The target is the PaRep2b protein of Pyrobaculum aerophilum, or possibly one domain of it. Its site is mostly helical, with some loop and a little strand, and mixes aliphatic and aromatic side chains with polar and charged ones.

Target sequence: MAKARGLPELVEEYLKPAIEAETVDPRGLVVEEAERGIKAVIRDVRVMREGGRPRVIVEYEVNGVTKSFSFIWGVTTRGRVIAGVNLNDERALALAALLDDETIRGKRNVVTLYAKHLFALARLKGVGWELLSWYAGVMRE

The starting design is a 77-residue minibinder: EEFYLSEKDIKAFKRALKILEDYVKKNPDDTLLEPMKEVIKYVRRILAKLDKTGTVSKDDLIFLIFFYQTVRENLQQ

Predicted starting complex, target first:
């Protein structure tokens, strides 16, 4: 049967893994998709404030060439946390690894990210405080 | 939709908050200080509700989990 969500499921899904998991340092992370001939190295993930909103910037390297993409977090009129990101094969591979979310792999064009993806990014070394602080401010209002 | 937390988990979140509060006091020049203070304010609000009602919303629970992870990995040995 379809399971009902309760605290034991949330603990198993979110609390124990996060408490026991190691922080991910994204710098130097190798991401690969051999069938498409893609091998990339994440060089940096950082956050910059743009009009009070956090812009996440991802820098990666493919074949000695440094490339980047970014996306900015916002909130809908109904209070939902979202970001739109324009993906190609390389970006999707990089982002899937950073989010630890294989459903992102292979996606193209604009993809919507939600609060769960913001929290996945907050695991990343050097990024968490900026994202969590913004989220806290949005939820306070 | 509200969830109960064990006393063990509440204490763990309180310990993490203390660590961050101490860090902010000792490191006024940290470039991430203002973000950290915003997190402190929000965590204090969640913990006050937990102390009063024993409950937390799903979104606040998720926030606490990632807050805890961030403190553990960035401010602890």
């Amino acid at each position: 049967m379809a399971k009902a969500r309760g605290l034991p499921e949330l603990v198993e899904e979110y609390l124990k893994p996060a408490i026991e998991a190691e922080t991910v340092d994204p710098r130097g992370l190798v991401v690969e998709e051999a069938e498409r001939g893609i091998k990339a190295v994440i060089r940096d993930v950082r956050v910059m404030r743009e009009g009070g909103r956090p812009r996440v910037i991802v820098e990666y390297e493919v074949n000695g060439v440094t490339k980047s993409f970014s996306f900015i977090w916002g909130v809908t009129t109904r209070g939902r946390v979202i970001a739109g990101v324009n993906l190609n094969d390389e970006r999707a591979l990089a982002l899937a690894a950073l989010l630890d979310d294989e459903t992102i792999r292979g996606k193209r064009n604009v993809v919507t990210l939600y609060a769960k993806h913001l929290f996945a990014l907050a695991r990343l070394k050097g990024v968490g405080w900026e994202l969590l602080s913004w989220y806290a401010g949005v939820m306070r209002e | 939709e509200e969830f109960y937390l064990s006393e063990k988990d509440i204490k763990a979140f309180k310990r993490a908050l203390k660590i961050l509060e101490d860090y902010v006091k000792k490191n006024p020049d940290d470039t991430l200080l203002e973000p950290m203070k915003e997190v402190i304010k929000y965590v204090r609000r969640i913990l006050a509700k937990l102390d009063k009602t024993g409950t937390v919303s799903k979104d606040d629970l998720i926030f606490l989990i990632f807050f805890y992870q961030t403190v553990r990995e960035n401010l602890q040995q």

Nothing here has been tested at the bench, and every structure and every change in binding comes from a model. The starting design, which the model cannot place reliably on the target, is the first baseline.

Step 1 mutates isoleucine 62 to glutamine in binder helix 3, with essentially no predicted change. Gln62 is modelled against target Phe119, but that contact brings no advantage over the unplaced baseline, so Ile62 stays.

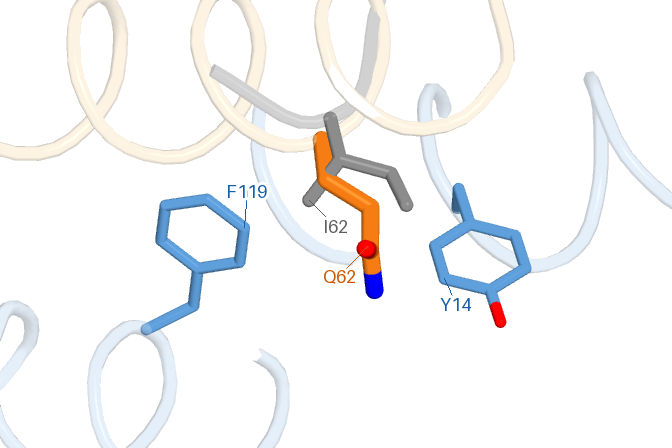
Isoleucine 62 to glutamine with target Tyr14 and Phe119, the old side chain in gray, the new one in orange and target residues in blue. Only one of the repeated predictions is pictured each time, with dashes for its possible hydrogen bonds; some don't hold up in repeat predictions, and the text doesn't count them.

Step 2, valine 39 to leucine in helix 2, is a predicted loss. Neither version docks convincingly, so there are no contacts to explain the cost of the longer side chain. Val39 is kept.

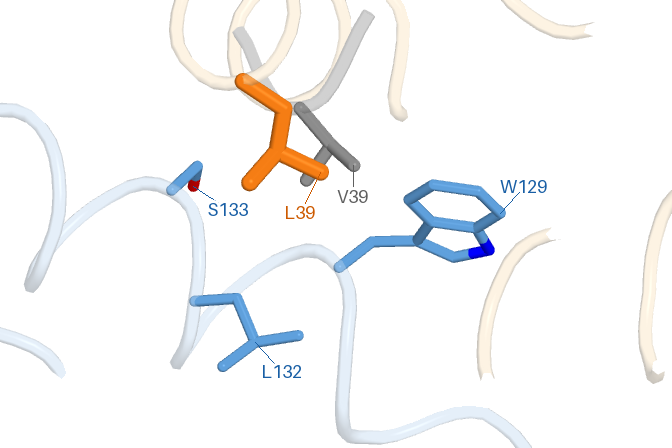
Valine 39 to leucine, with target Trp129, Leu132 and Ser133.

Step 3 changes lysine 58 to histidine and phenylalanine 63 to arginine, both in helix 3, and is predicted to impair binding. The placement remains uncertain. Trading an aromatic ring for a charge may remove useful hydrophobic surface, but the two effects cannot be separated. Both mutations are dropped.

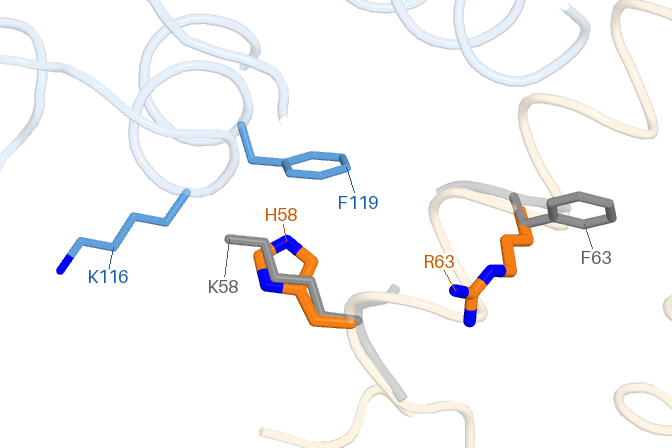
Lysine 58 to histidine and phenylalanine 63 to arginine, with target Lys116 and Phe119 and the old binder laid onto the new pose.

Step 4 pairs proline 35 to asparagine in helix 2 with aspartate 60 to glutamate in helix 3, for a predicted gain. The binder now takes a defined position. Asn35 rests against target Trp129, Glu130 and Ser133 and hydrogen-bonds to the latter two, while Glu60 has no lasting contact. An amide offers hydrogen bonds that proline cannot, so Asn35 is the likelier contributor, though it is not tested alone. Both mutations enter the baseline.

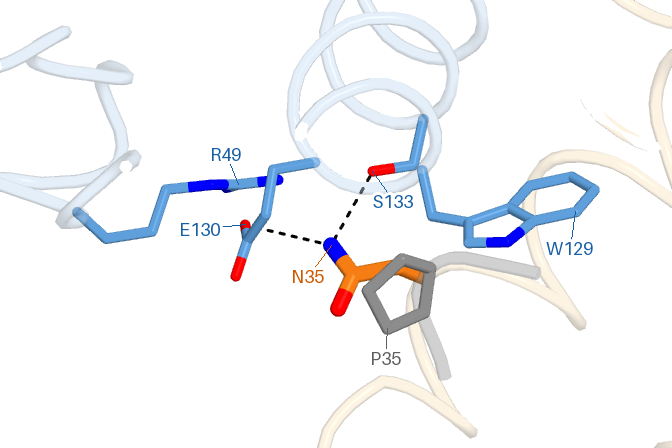
Proline 35 to asparagine, with target Arg49, Trp129, Glu130 and Ser133.

Step 5, phenylalanine 63 to valine in helix 3, is predicted to destabilize the complex severely. Phe63 covers target Leu132, Tyr135 and Ala136, whereas the valine variant has no dependable placement. A short, beta-branched side chain probably cannot reach across this hydrophobic patch. Phe63 stays.

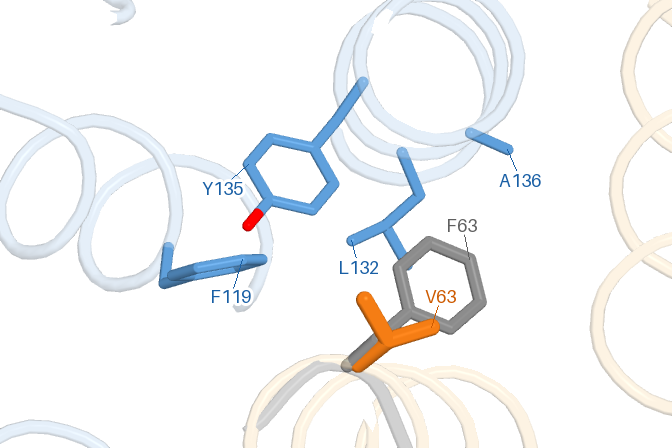
Phenylalanine 63 to valine, laid onto the earlier pose, with target Phe119, Leu132, Tyr135 and Ala136.

Step 6 mutates glutamate 73 to methionine in helix 3 and is predicted to improve binding. Glu73 has no persistent partner. Met73 lies against the target loop at Glu22 and Thr23, and its backbone hydrogen-bonds to Thr23. A flexible, neutral side chain plausibly sits beside the target's glutamate more easily than another acid does. Met73 is carried forward.

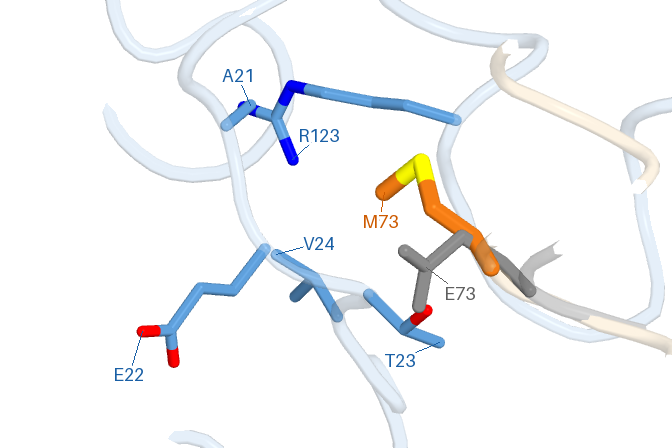
Glutamate 73 to methionine, with target Ala21, Glu22, Thr23, Val24 and Arg123.

Step 7, phenylalanine 63 to leucine, is level with the baseline by the score. Leu63 keeps target Tyr135 and Ala136 but gives up Leu132. Binder Phe67 now meets Leu132 and binder Phe66 meets Tyr135, so neighbouring rings may compensate for the smaller side chain. The baseline is unchanged.

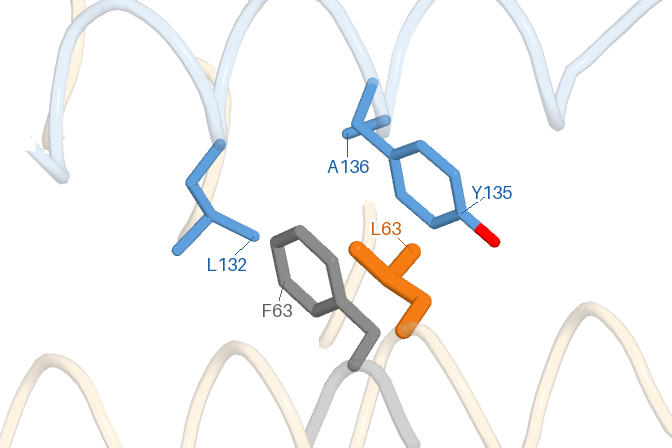
Phenylalanine 63 to leucine, with target Leu132, Tyr135 and Ala136.

Step 8 combines glutamate 1 to tryptophan, in the N-terminal loop, with glutamate 38 to tyrosine in helix 2, and is predicted to diminish binding. Trp1 leans on target Lys3, which Glu1 only grazes. Tyr38 extends from target Ser133 to Ala136, Gly137 and Arg140, but replaces the salt bridge to Arg140 with a hydrogen bond. The wider contact does not pay, and either mutation could be responsible. Neither is kept.

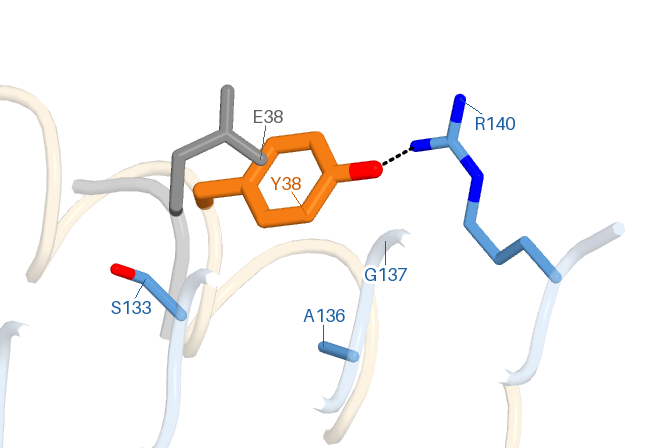
Glutamate 38 to tyrosine, with target Ser133, Ala136, Gly137 and Arg140.

Step 9, glutamine 69 to isoleucine in helix 3, is inferior by the score. Gln69 hydrogen-bonds to the backbone of target Ala18; isoleucine cannot, and touches target Leu15 instead. Binder Ile65 gains target Leu10, but binder Phe3 and Leu61 lose their packing on Leu10 and Leu7, and binder Lys58 loses its hydrogen bond to target Tyr14. The glutamine may help align this side of the interface, and it stays.

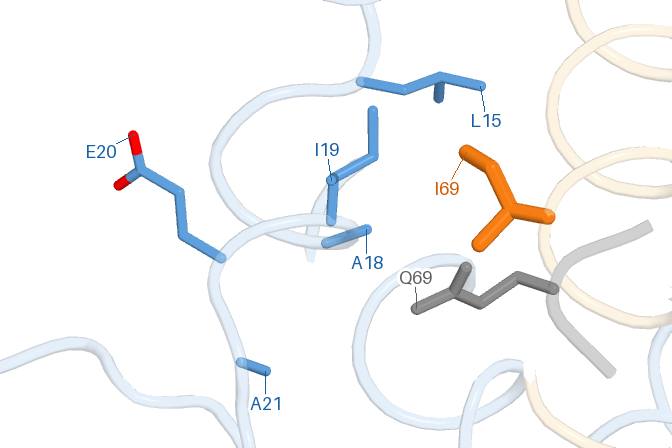
Glutamine 69 to isoleucine, with target Leu15, Ala18, Ile19, Glu20 and Ala21.

Step 10 changes glutamate 1 to lysine and leaves predicted binding about the same. Glu1 merely brushes target Lys3 and Arg5, and Lys1 holds no stable contact. Binder Lys58 also parts from target Tyr14. The charge at this terminus seems to matter little, and Glu1 remains.

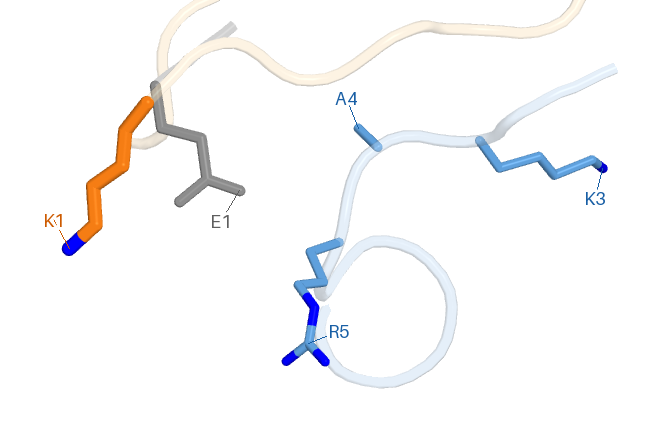
Glutamate 1 to lysine, with target Lys3, Ala4 and Arg5.

Step 11, phenylalanine 63 to tryptophan, is predicted to be neutral. Trp63 keeps target Leu132, Tyr135 and Ala136, reaches Met139 and hydrogen-bonds to the Leu132 backbone. Binder Phe66 and Phe67 gain packing, but Phe3 shifts from target Arg5 to Leu7 and Lys58 leaves target Tyr14. The patch accepts the larger ring, with gains and losses perhaps cancelling. Phe63 is retained.

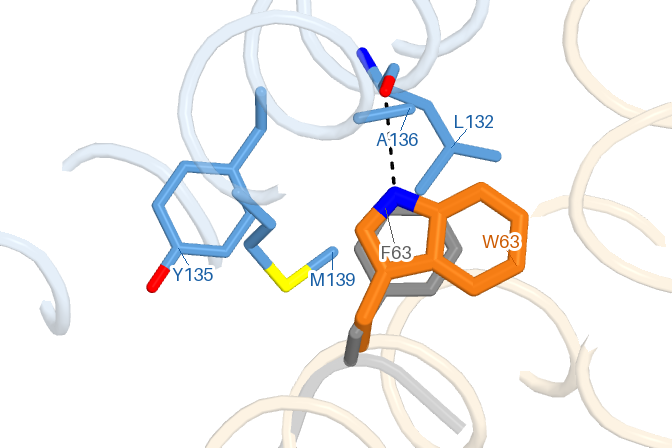
Phenylalanine 63 to tryptophan, with target Leu132, Tyr135, Ala136 and Met139.

Step 12 mutates phenylalanine 63 to isoleucine and isoleucine 65 to lysine in helix 3, giving a predicted loss. Ile63 exchanges target Leu132 for Met139, and Lys65 keeps target Leu15 but loses Ile19. Binder Lys58 and Leu61 also come away from target Tyr14 and Leu10. Either beta-branching at 63 or a charge against aliphatic surface at 65 could be the cause. The pair is discarded.

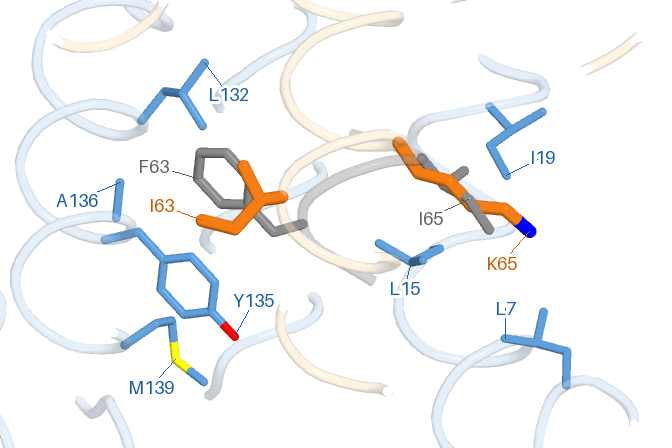
Phenylalanine 63 to isoleucine and isoleucine 65 to lysine, with target Leu15, Ile19, Leu132, Tyr135, Ala136 and Met139.

Step 13, leucine 20 to lysine in helix 1, brings a large predicted loss. Leu20 sits against target Trp129, and with lysine the model no longer settles on a binding mode. Burying a charge beside the indole, or among the binder's own helices, is a likely cost. Leu20 stays.

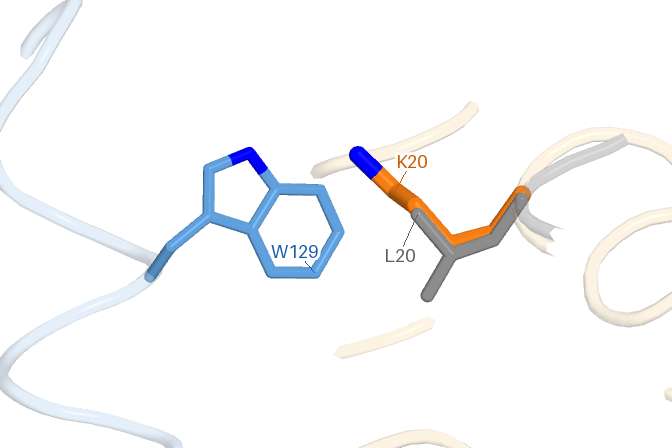
Leucine 20 to lysine, laid onto the earlier pose, with target Trp129.

Step 14 changes valine 39 to phenylalanine in helix 2 and is predicted to impair binding sharply. Val39 nestles among target Trp129, Leu132 and Ser133, while the variant cannot be placed with confidence. Since leucine also fares worse in step 2, the space appears too tight for larger side chains. Val39 remains.

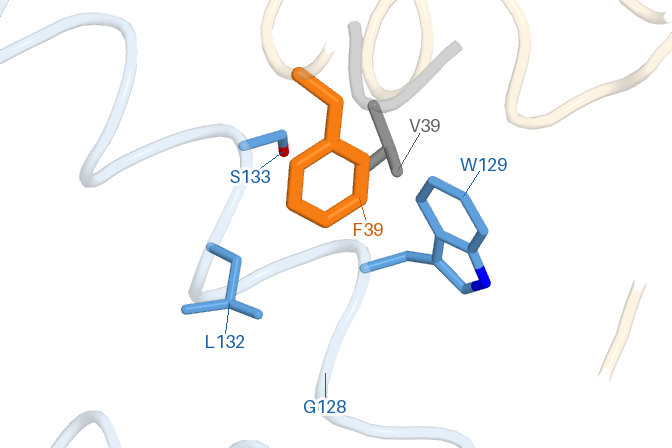
Valine 39 to phenylalanine, with target Gly128, Trp129, Leu132 and Ser133.

Step 15, phenylalanine 67 to aspartate in helix 3, is far inferior by the score. Phe67 only skims target Trp129 and Leu132, yet the docking becomes unreliable without it. Such light contact does not explain so large an effect. The ring may support the binder's core, or a carboxylate may be costly in these nonpolar surroundings. Phe67 is kept.

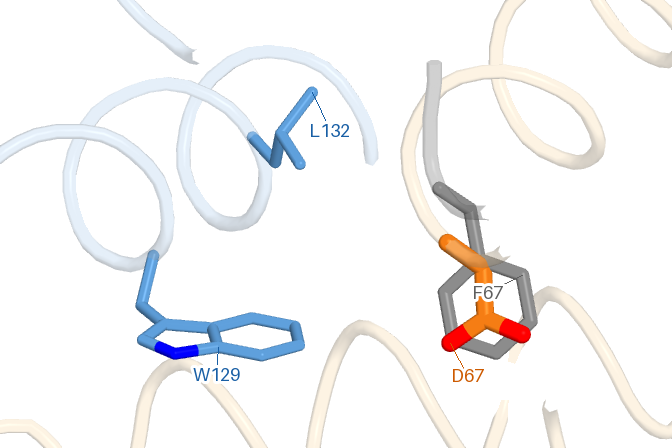
Phenylalanine 67 to aspartate, laid onto the earlier pose, with target Trp129 and Leu132.

Step 16 mutates threonine 70 to glutamine in helix 3 and is predicted to boost binding greatly. Gln70 keeps the contacts with target Trp129 and Leu132, adds Gly128 and hydrogen-bonds to the backbone of Ala122. Its extra length probably brings a polar group within reach of backbone that threonine misses. Elsewhere, binder Arg45 gains a hydrogen bond to the target Arg140 backbone, Lys58 loses its bond to target Tyr14, and binder Leu61 and Val71 lose packing on Leu7 and Trp129. Gln70 joins the baseline.

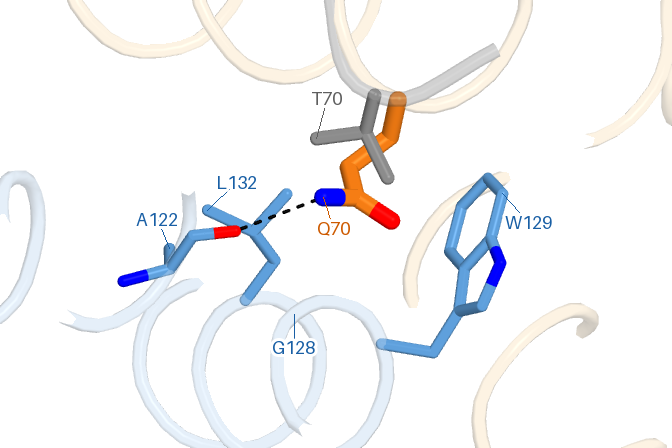
Threonine 70 to glutamine, with target Ala122, Gly128, Trp129 and Leu132.

Step 17 combines glutamate 38 to alanine in helix 2 with isoleucine 62 to leucine in helix 3, and predicted binding hardly moves. Leu62 meets target Tyr14 and Phe119 as isoleucine does. Ala38 keeps target Ser133 but forfeits the salt bridge to Arg140, which now lies near the like charge of binder Lys41. Binder Tyr42 trades Arg140 for target Tyr135, and Asn35 gains a hydrogen bond to target Glu130. Neither mutation is adopted.

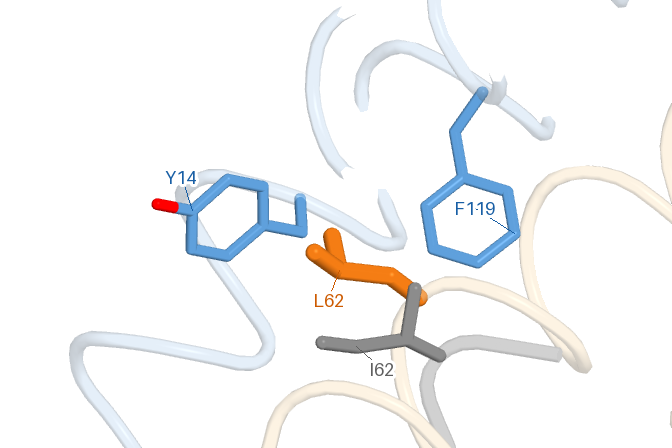
Isoleucine 62 to leucine, with target Tyr14 and Phe119.

Step 18, glutamate 38 to alanine alone, roughly ties with the baseline by the score. Ala38 still touches target Ser133, and its backbone hydrogen-bonds to Arg140 in place of the salt bridge. That ion pair seems dispensable, perhaps because water screens it. Glu38 stays.

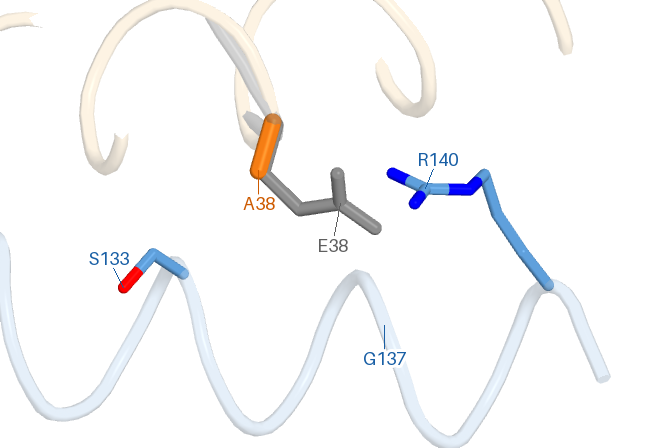
Glutamate 38 to alanine, with target Ser133, Gly137 and Arg140.

Step 19 changes leucine 32 to asparagine, in the loop before helix 2, and asparagine 74 to aspartate in helix 3, and is predicted to stabilize the complex. Asn32 stays on target Trp129 but releases Glu130. Asp74 hydrogen-bonds to Trp129, which Asn74 hardly reaches, and a carboxylate is a good acceptor for an indole NH. Binder Asn35 gains a bond to Glu130, while Gln70 loses its bond to target Ala122 and binder Lys41 nears Arg140. Neither mutation can be credited alone, and both are kept.

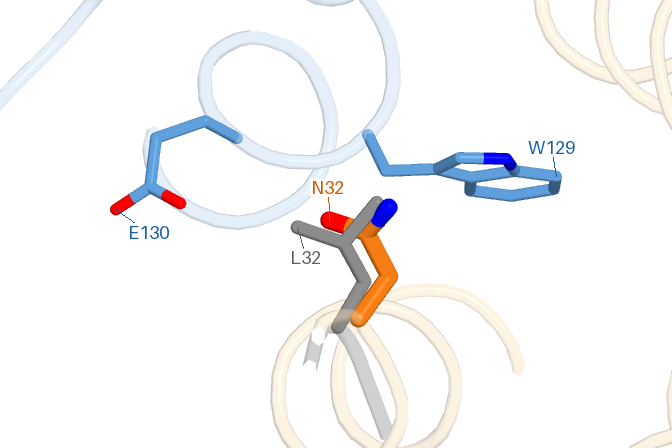
Leucine 32 to asparagine, with target Trp129 and Glu130.

The best design is the one from step 19, carrying Asn32, Asn35, Glu60, Gln70, Met73 and Asp74. It is far superior to the start by the score, and its interface is predicted with confidence.

Final sequence: EEFYLSEKDIKAFKRALKILEDYVKKNPDDTNLENMKEVIKYVRRILAKLDKTGTVSKDELIFLIFFYQQVRMDLQQ

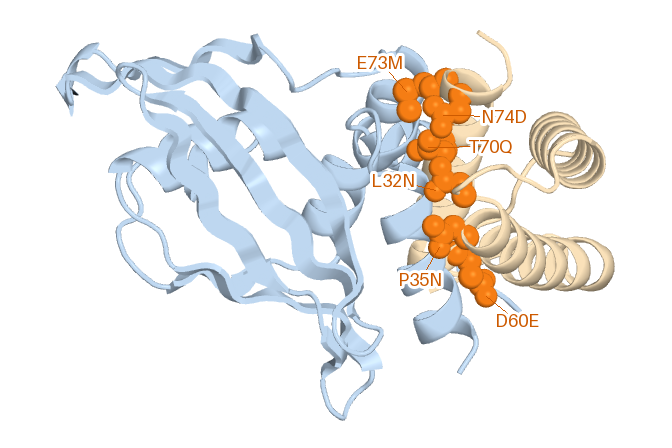
The whole final complex, with the target in pale blue, the binder in pale orange and side chains that differ from the start as orange spheres.

The predictions favor a binder that fits closely around target Trp129 and covers the adjoining patch of Leu132, Tyr135 and Ala136. On the binder, this means leucine at 20, a compact valine at 39, phenylalanine at 67 and a sizeable hydrophobic residue at 63, where phenylalanine, leucine and tryptophan perform alike. Binder Leu61, Ile62, Ile65 and Phe66 extend the nonpolar face over target Leu10, Tyr14, Leu15 and Phe119.

Around that core, the predictions favor polar side chains with suitable reach. Glutamine at 70 gives the clearest single gain, although its hydrogen bond to the target backbone does not persist in the final model, and glutamine is preferred to isoleucine at 69. Asn35 and Asp74 bond to the target's Trp129 helix, each having arrived with a second mutation. Near the target's Thr23 loop, methionine suits position 73 better than glutamate. Positions 1 and 38 are more forgiving, accepting lysine and alanine respectively, though aromatics at both together are disfavored.

The changes to avoid, by these predictions, are lysine at 20, aspartate at 67, added bulk at 39 and a side chain as small as valine at 63. Extra contacts alone do not guarantee a predicted gain.